User: A tryptophan on one of the target's helices lies at the site where a nanobody is modelled to bind. The target is a YchJ family protein from an uncultured Ilyobacter species, possibly a single domain of it.

Target: MTVCPCKSGKKYEECCKKYIKGTLLPPTAELLMRSRYTAYTIGDIDYILETHDPETVSDISRDTVLAWSESSKWQGLEIVNIKSGKVRDKKGIVEFKVYYTVEEKNQVHHERSQFIKTKGRWYYHGWAK

Starting nanobody: QVQLQESGGGLVQTGGSLRLSCKASGRTFLDYVMAWSRQAPGKQREFVASILPVPSLKYYSGSVKGRFTVSRDNAKETVYLQMNDLKPEDSAVYYCAAQRLSFFAFSRDRFDYWGRGTQVTVSS

Backbone model:
């Protein structure tokens, strides 16, 4: 039994796996955020690129994303706040904290992120204004 | 938001060495990929080296690979460029640059913040 890395309290198989494997699309910005975090913890870089805003994904260096994913010890995800991003919305903001270890030191990445829904699919856009 | 201050430039003879420093302030240093670029008179700014915060991965342009070493001290919020075996074509204004990490995205080629630069002059 493996609890989902995203800290939802559900098993991975009942939480992020269906989104990462592509059997279902995440219906909300929060679920996309959780699935992208989980994908980082397991090194599924294809999922990260496929769910990034298509207008800016060409800026992303695959090898640096992979190296980041592999070099950090991921400790958890905390969803701090959600503004919109529900099933019927086209935009949403998810504020989150990622806890991780680098060079034996605990770190926190705190981000307030914009998500957008285009043609029925949620994408990570970047930092919210 | 982020301010970058380069230091360590100067005049050096061919074959010599210099160490550049760039102090970052204003936000958490681990939020940033740090880089060095340079611009010689009449030429376009060109990439020199970059270093990620986690896991401190490093990238170099072909013209400096093997001669220059980028490093960072996260506790001092400082990035360094050790330049060895310097050549006249290395003469330029060297700029420190930074890109704010999006947790799930990182661009190799685009930087949001730039320092004012420090002059490096390599004499024959």
């Amino acid at each position: 039994m493996t609890v989902c890395p995203c800290k939802s309290g559900k098993k991975y198989e009942e939480c992020c796996k269906k989104y990462i494997k592509g059997t279902l699309l995440p219906p909300t910005a929060e679920l996309l955020m959780r699935s992208r975090y989980t994908a980082y913890t397991i090194g599924d870089i294809d999922y990260i690129l496929e769910t990034h805003d298509p207008e800016t994904v060409s800026d992303i260096s695959r090898d640096t994303v992979l190296a980041w994913s592999e070099s950090s010890k991921w400790q958890g995800l905390e969803i701090v706040n959600i503004k919109s991003g529900k099933v019927r919305d086209k935009k949403g903001i998810v504020e989150f904290k990622v806890y991780y270890t680098v060079e034996e030191k605990n770190q926190v990445h705190h981000e307030r992120s914009q998500f957008i829904k285009t043609k029925g699919r949620w994408y990570y856009h970047g930092w919210a204004k | 938001q982020v301010q970058l201050q380069e230091s360590g430039g100067g005049l050096v003879q061919t074959g010599g060495s210099l160490r550049l420093s760039c102090k970052a302030s204003g936000r958490t240093f681990l939020d940033y990929v740090m880089a060095w670029s340079r611009q010689a008179p009449g030429k376009q700014r060109e990439f020199v080296a970059s270093i990620l915060p986690v896991p401190s991965l490093k990238y170099y342009s072909g013209s400096v690979k093997g001669r220059f070493t980028v490093s960072r001290d996260n506790a001092k919020e400082t990035v360094y460029l050790q330049m060895n075996d310097l050549k006249p074509e290395d003469s330029a204004v060297y700029y420190c640059a930074a890109q704010r990490l999006s947790f799930f995205a990182f661009s190799r080629d685009r930087f949001d913040y730039w320092g004012r630069g420090t002059q490096v002059t390599v004499s024959s």

How do they fit together?

Model: That tryptophan is W68, counting sequentially along each chain rather than by an antibody scheme. The binder's P53 and L101 rest against it. Nearby, CDR3 places F103 and F104 among the target's aromatic residues, then runs along target residues D59 to T64. Every structure and outcome here is computed, not measured in a lab. Each trial is compared with the parent, the best design so far.

User: If the parent acquires F103→P in CDR3, which way does binding move?

Model: Sharply downward, by prediction. F103 fills a pocket lined by the target's Y37, Y40, W74, F96, V98 and H109, and its backbone hydrogen-bonds to target Y40 and E111. With proline, no reliable complex emerges. Proline removes both the aromatic ring and the backbone NH while constraining the loop, and any of these could be responsible.

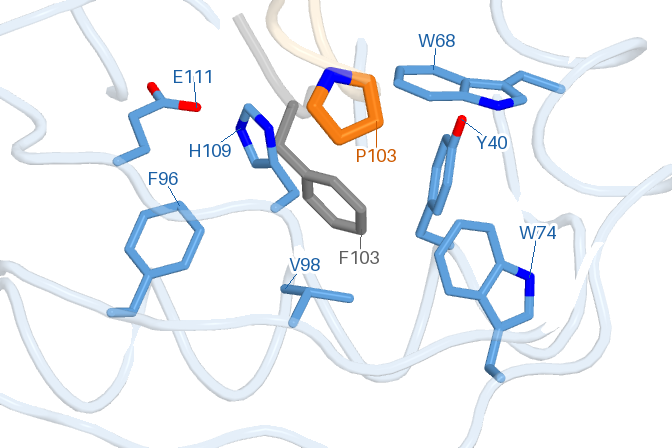
F103→P, with the old side chain in gray, the new one in orange and target residues, including Y40, W74, F96 and E111, in blue. Each close-up shows one of several predicted models, with close polar atoms joined by dashes; the text counts only contacts that most of the models share.

User: Is L30→E in CDR1 tolerated without loss of affinity?

Model: Yes, predicted affinity is about unchanged. Leucine only grazes the target's Q107, and glutamate finds no lasting partner, so this position seems peripheral. The parent keeps L30.

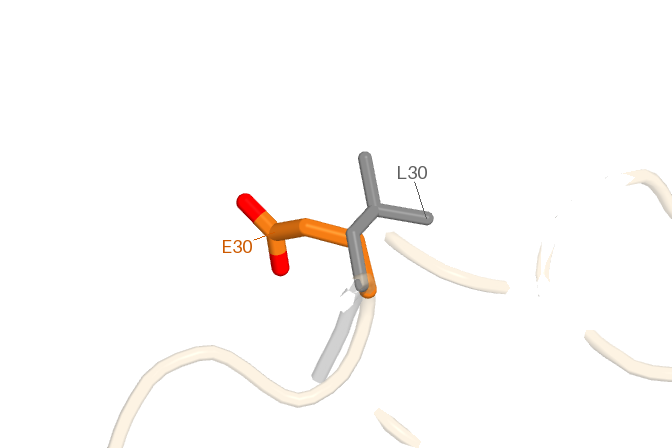
L30→E, with the old binder laid onto the new pose and no target residue near enough to draw.

User: True or false: F103→V + A105→I would favor binding.

Model: False; the pair is predicted to disfavor it. Valine still reaches the target's F96 and H109 but loses Y37, Y40, W74 and V98. Isoleucine adds target H52 and Y124 to alanine's contact with I60. An underfilled pocket or crowding at binder position 105 could each explain the decline.

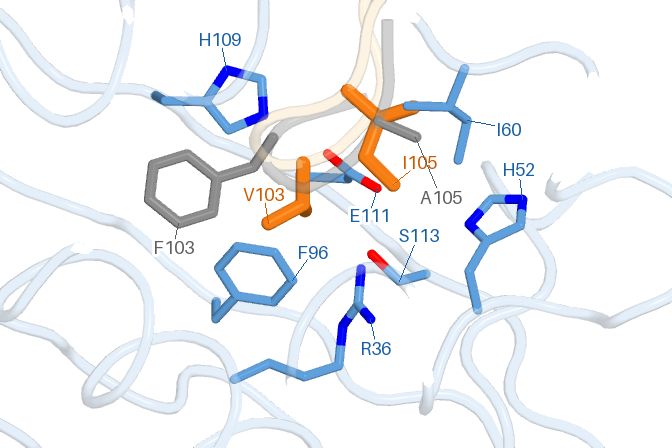
F103→V + A105→I, with target H52, I60, F96, H109 and E111.

User: Is binding lost with A105→G alone?

Model: No, the prediction is a gain. Alanine leans on the target's I60, whereas glycine merely brushes I60 and V65. The binder's F103 and F106 gain backbone hydrogen bonds to target H109 and T64, respectively, although binder F104 loses its packing against target Y40. Glycine's small size and backbone freedom may let the loop settle better. This design becomes the parent.

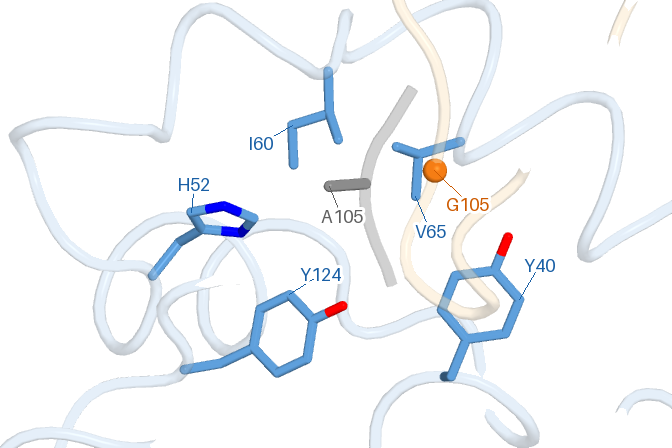
A105→G, with target Y40, H52, I60, V65 and Y124.

User: How does F103→Y + F106→L affect the thermodynamic favorability of binding?

Model: It goes down in the model. Tyrosine retains phenylalanine's pocket contacts. Leucine keeps the backbone pairing with target S61 and the packing against T64, but drops the hydrogen bond to T64. The binder's S107 also loses a backbone bond to target D59. These modest shifts do not single out either mutation.

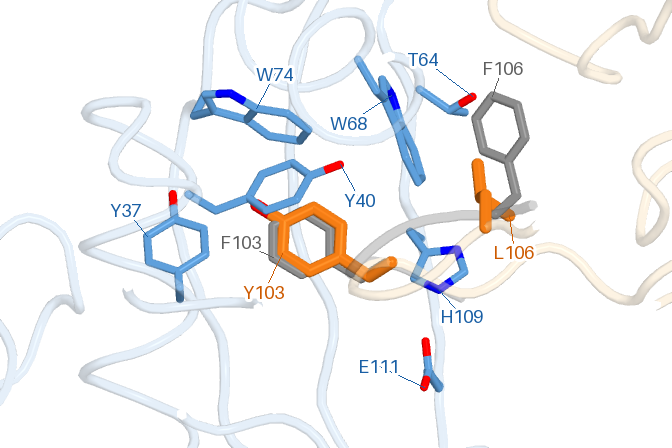
F103→Y + F106→L, with target Y37, Y40, T64, W68 and W74.

User: Which way does binding go with F103→Y + F104→G + R108→L?

Model: Upward, most likely. Y103 holds the pocket and now also reaches target M33 and Y124. G104 gives up phenylalanine's packing against target M33, R36, I48 and Y124, and hydrogen-bonds to Y124 through its backbone. L108 rests on target S61, where arginine only skimmed D63 and T64. Removing one ring may give its neighbor room, but no mutation can take sole credit. All three enter the parent.

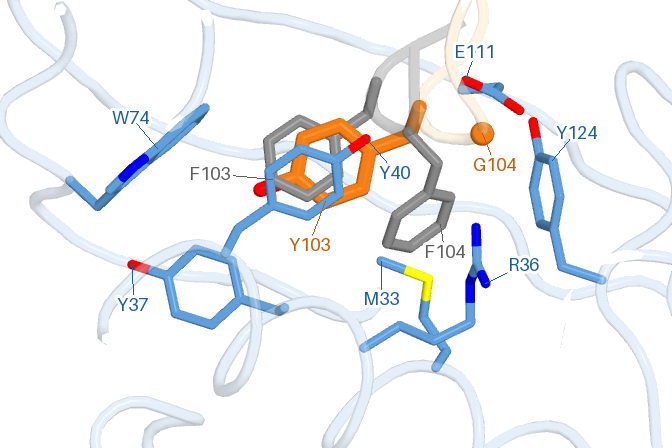
F103→Y + F104→G, with target M33, R36, Y37, Y40 and Y124.

User: Is S107→P tolerated?

Model: No, predicted affinity is lost. The binder's serine packs against target D59 and hydrogen-bonds to its backbone, while proline makes only glancing contact with D59 and S61. Proline has no hydrogen-bond donor and stiffens the chain, which probably suits this polar edge poorly.

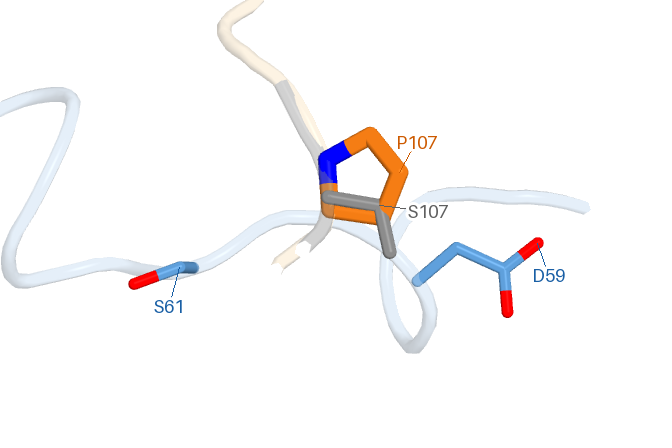
S107→P, with target D59 and S61.

User: True or false: Y59→T + F106→W + S107→K would favor binding.

Model: False; modelled binding weakens. The binder's Y59, in CDR2, lies against target T64 and A67, and the shorter threonine holds neither. W106 makes the same contacts as phenylalanine despite its bulk. K107 touches target D59 but loses serine's hydrogen bond and forms no salt bridge. The losses at binder positions 59 and 107 are both plausible causes.

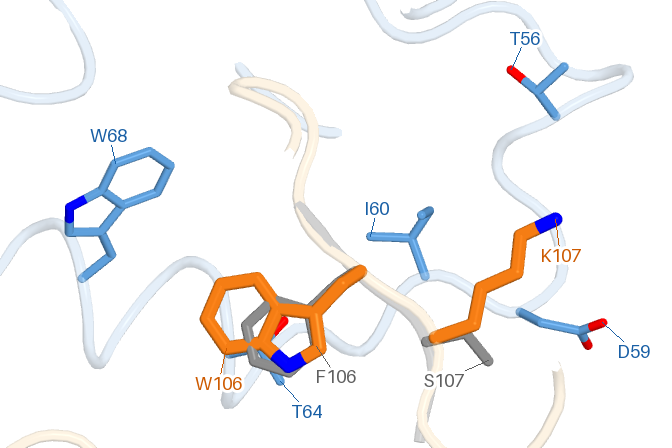
F106→W + S107→K, with target D59, I60, T64 and W68.

User: Is binding lost with G105→S?

Model: Yes, predicted binding declines steeply. Like glycine, serine hardly touches the target, yet the surrounding backbone bonds change. The binder's Y103 loses its bond to target Y40, G104 switches from target Y124 to Y40, and F106 no longer pairs with target S61. Since glycine also outperforms alanine here, the loop probably needs a tight turn or close approach that a side chain hinders.

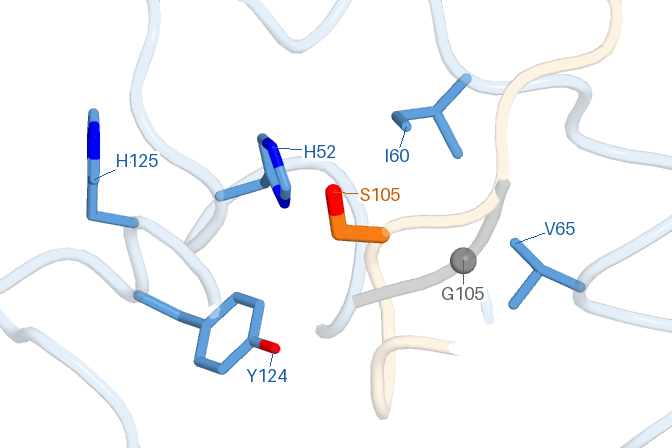
G105→S, with target H52, I60, V65 and Y124.

User: What does Y59→D + R110→E do to the favorability of binding?

Model: It is expected to fall. Aspartate gives up tyrosine's packing against target T64 and A67, leaving only a faint touch on T64. The binder's R110 forms a salt bridge with target D59, and glutamate instead puts a negative charge beside that carboxylate. Lost packing and repulsion may both contribute.

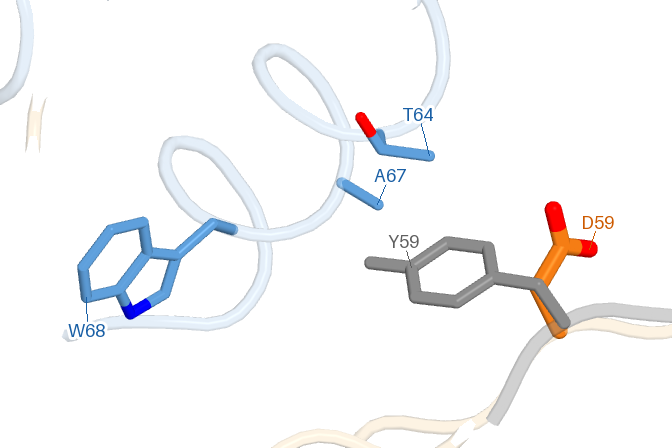
Y59→D, with target T64, A67 and W68.

User: Where does binding move with V54→P + Y103→V + F106→Y?

Model: Probably nowhere; the prediction stays about flat. In CDR2, P54 trades valine's packing against target V102 and Q107 for a backbone bond to Q107. Y106 repeats phenylalanine's contacts. V103 loses much of the pocket lining but touches target M33, W68, F96 and Y124, with backbone bonds to R36, Y40 and E111. A ring at binder position 103 thus seems dispensable in this combination, perhaps because those bonds and new CDR2 contacts compensate. The parent is unchanged.

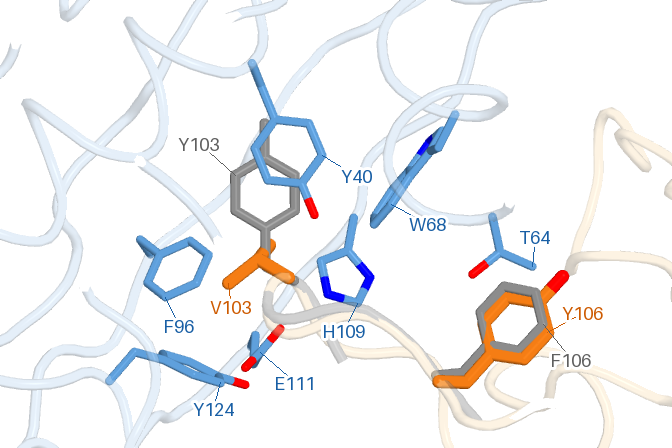
Y103→V + F106→Y, with target Y40, T64, W68, F96 and E111.

User: Is L57→I + F106→L tolerated without loss of affinity?

Model: Yes, and predicted affinity even improves. In CDR2, I57 keeps leucine's contact with target V102 and adds S71. L106 preserves the contacts with target S61 and T64 and gains a backbone bond to T64. The binder's S102, Y103 and G104 gain hydrogen bonds to target Y124, R36 and H52, respectively, though Y103 loses its own to Y124. F106→L also appears in an earlier losing pair, so its effect may depend on its neighbors, or I57 may supply the gain. Both mutations join the parent.

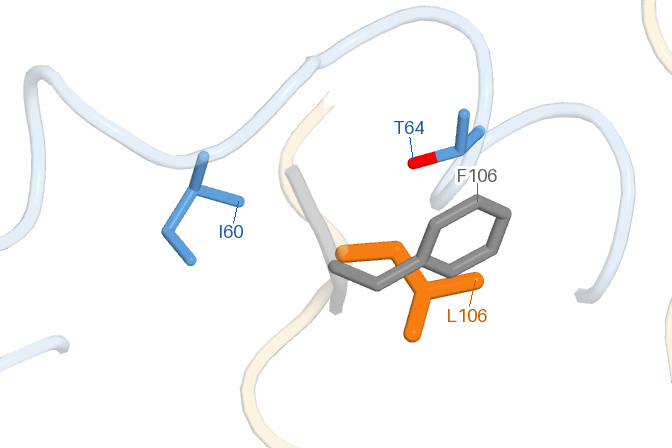
F106→L, with target I60 and T64.

User: True or false: I57→F would favor binding.

Model: False; it is predicted to weaken binding. Phenylalanine keeps target S71 and V102 and adds W68, but the binder's L52 loses its hold on W68, and binder Y59 loses its packing and hydrogen bond with target D63. The larger ring appears to gain its contact by displacing useful neighbors.

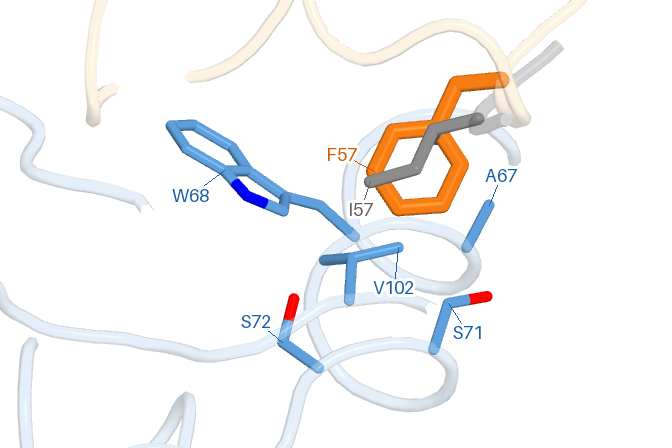
I57→F, with target W68, S71 and V102.

User: Is binding lost with V54→P + Y103→F + R110→K?

Model: Yes, computed binding declines. Valine packs against target Y100, V102 and Q107, while proline only skims Y100 and Q107. F103 keeps the pocket packing but loses the backbone bond to target R36, and binder G104 loses its bond to target H52. K110 preserves the salt bridge with target D59. Weaker CDR2 packing and the missing bonds are candidates, but the trial cannot separate them.

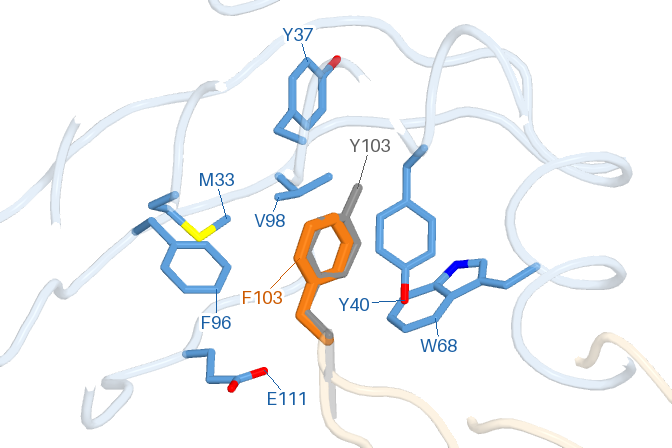
Y103→F, with target M33, Y37, Y40, W68, F96 and E111.

User: How is the favorability of binding affected by R100→I + S102→L + G104→M?

Model: It drops heavily in the prediction, and no dependable binding arrangement remains. In the parent, R100 lies against target W127, S102 hydrogen-bonds to target Y124, and G104 makes backbone bonds to target H52 and Y124. Three hydrophobic replacements may remove polar interactions and crowd the loop, though there are no new contacts to confirm this.

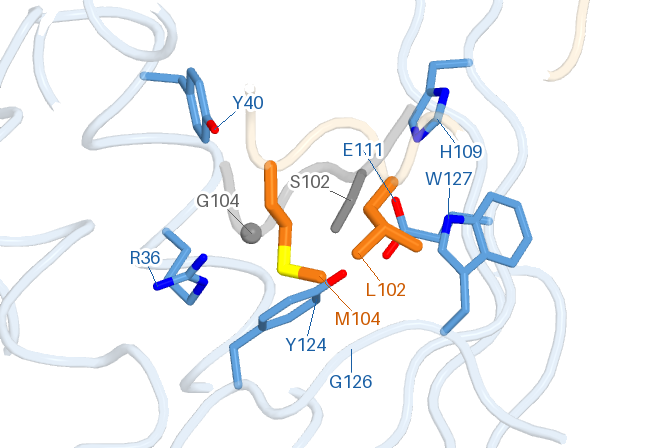
S102→L + G104→M, with the variant laid onto the parent's pose beside target R36, Y40, Y124 and W127.

User: Which way does L101→F move binding?

Model: Downward, most likely. Both side chains pack against target W68 and H109, and both residues make a backbone bond to target W127. The binder's Y103 loses its bond to target R36, so the ring may nudge the loop, but the contacts explain little of this result.

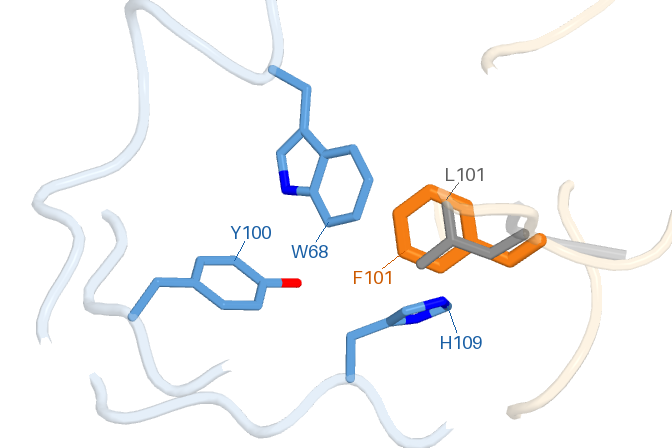
L101→F, with target W68, Y100 and H109.

User: Which design comes out best overall?

Model: The one carrying L57→I + F103→Y + F104→G + A105→G + F106→L + R108→L. It is predicted to bind far better than the starting nanobody, with a confidently modelled interface.

Final nanobody: QVQLQESGGGLVQTGGSLRLSCKASGRTFLDYVMAWSRQAPGKQREFVASILPVPSIKYYSGSVKGRFTVSRDNAKETVYLQMNDLKPEDSAVYYCAAQRLSYGGLSLDRFDYWGRGTQVTVSS

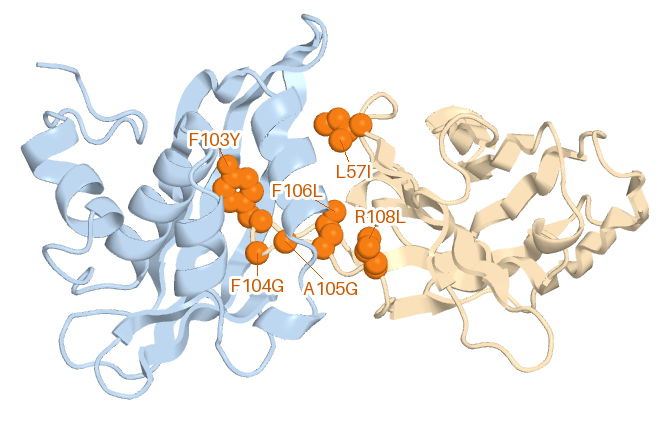
The whole final complex, with the target in pale blue, the binder in pale orange and side chains that differ from the start as orange spheres.

User: What does this target want from a binder?

Model: The predictions favor a CDR3 that fills the aromatic pocket and lays its backbone close to the target. Binder Y103 contacts the most pocket residues, although valine is tolerated in one combination. Glycine at binder position 105 has the clearest support, while G104 succeeds as part of a group. Binder position 106 pairs with target S61 through its backbone, and extra bulk there shows no benefit. The favored design also has serines at 102 and 107 for hydrogen bonds, leucine at 108, and a positive charge at 110 facing target D59.

Around the target's W68 and V102, the predictions favor medium-sized aliphatic side chains, namely the binder's L52, V54, I57 and L101, with binder Y59 lying against target D63 and T64. They argue against proline at binder positions 103 and 107, a side chain at 105, and phenylalanine at 57 or 101. Less certainly, because the mutations come in groups, they disfavor shrinking binder Y59, placing an acid at 110, and making 100, 102 and 104 all hydrophobic.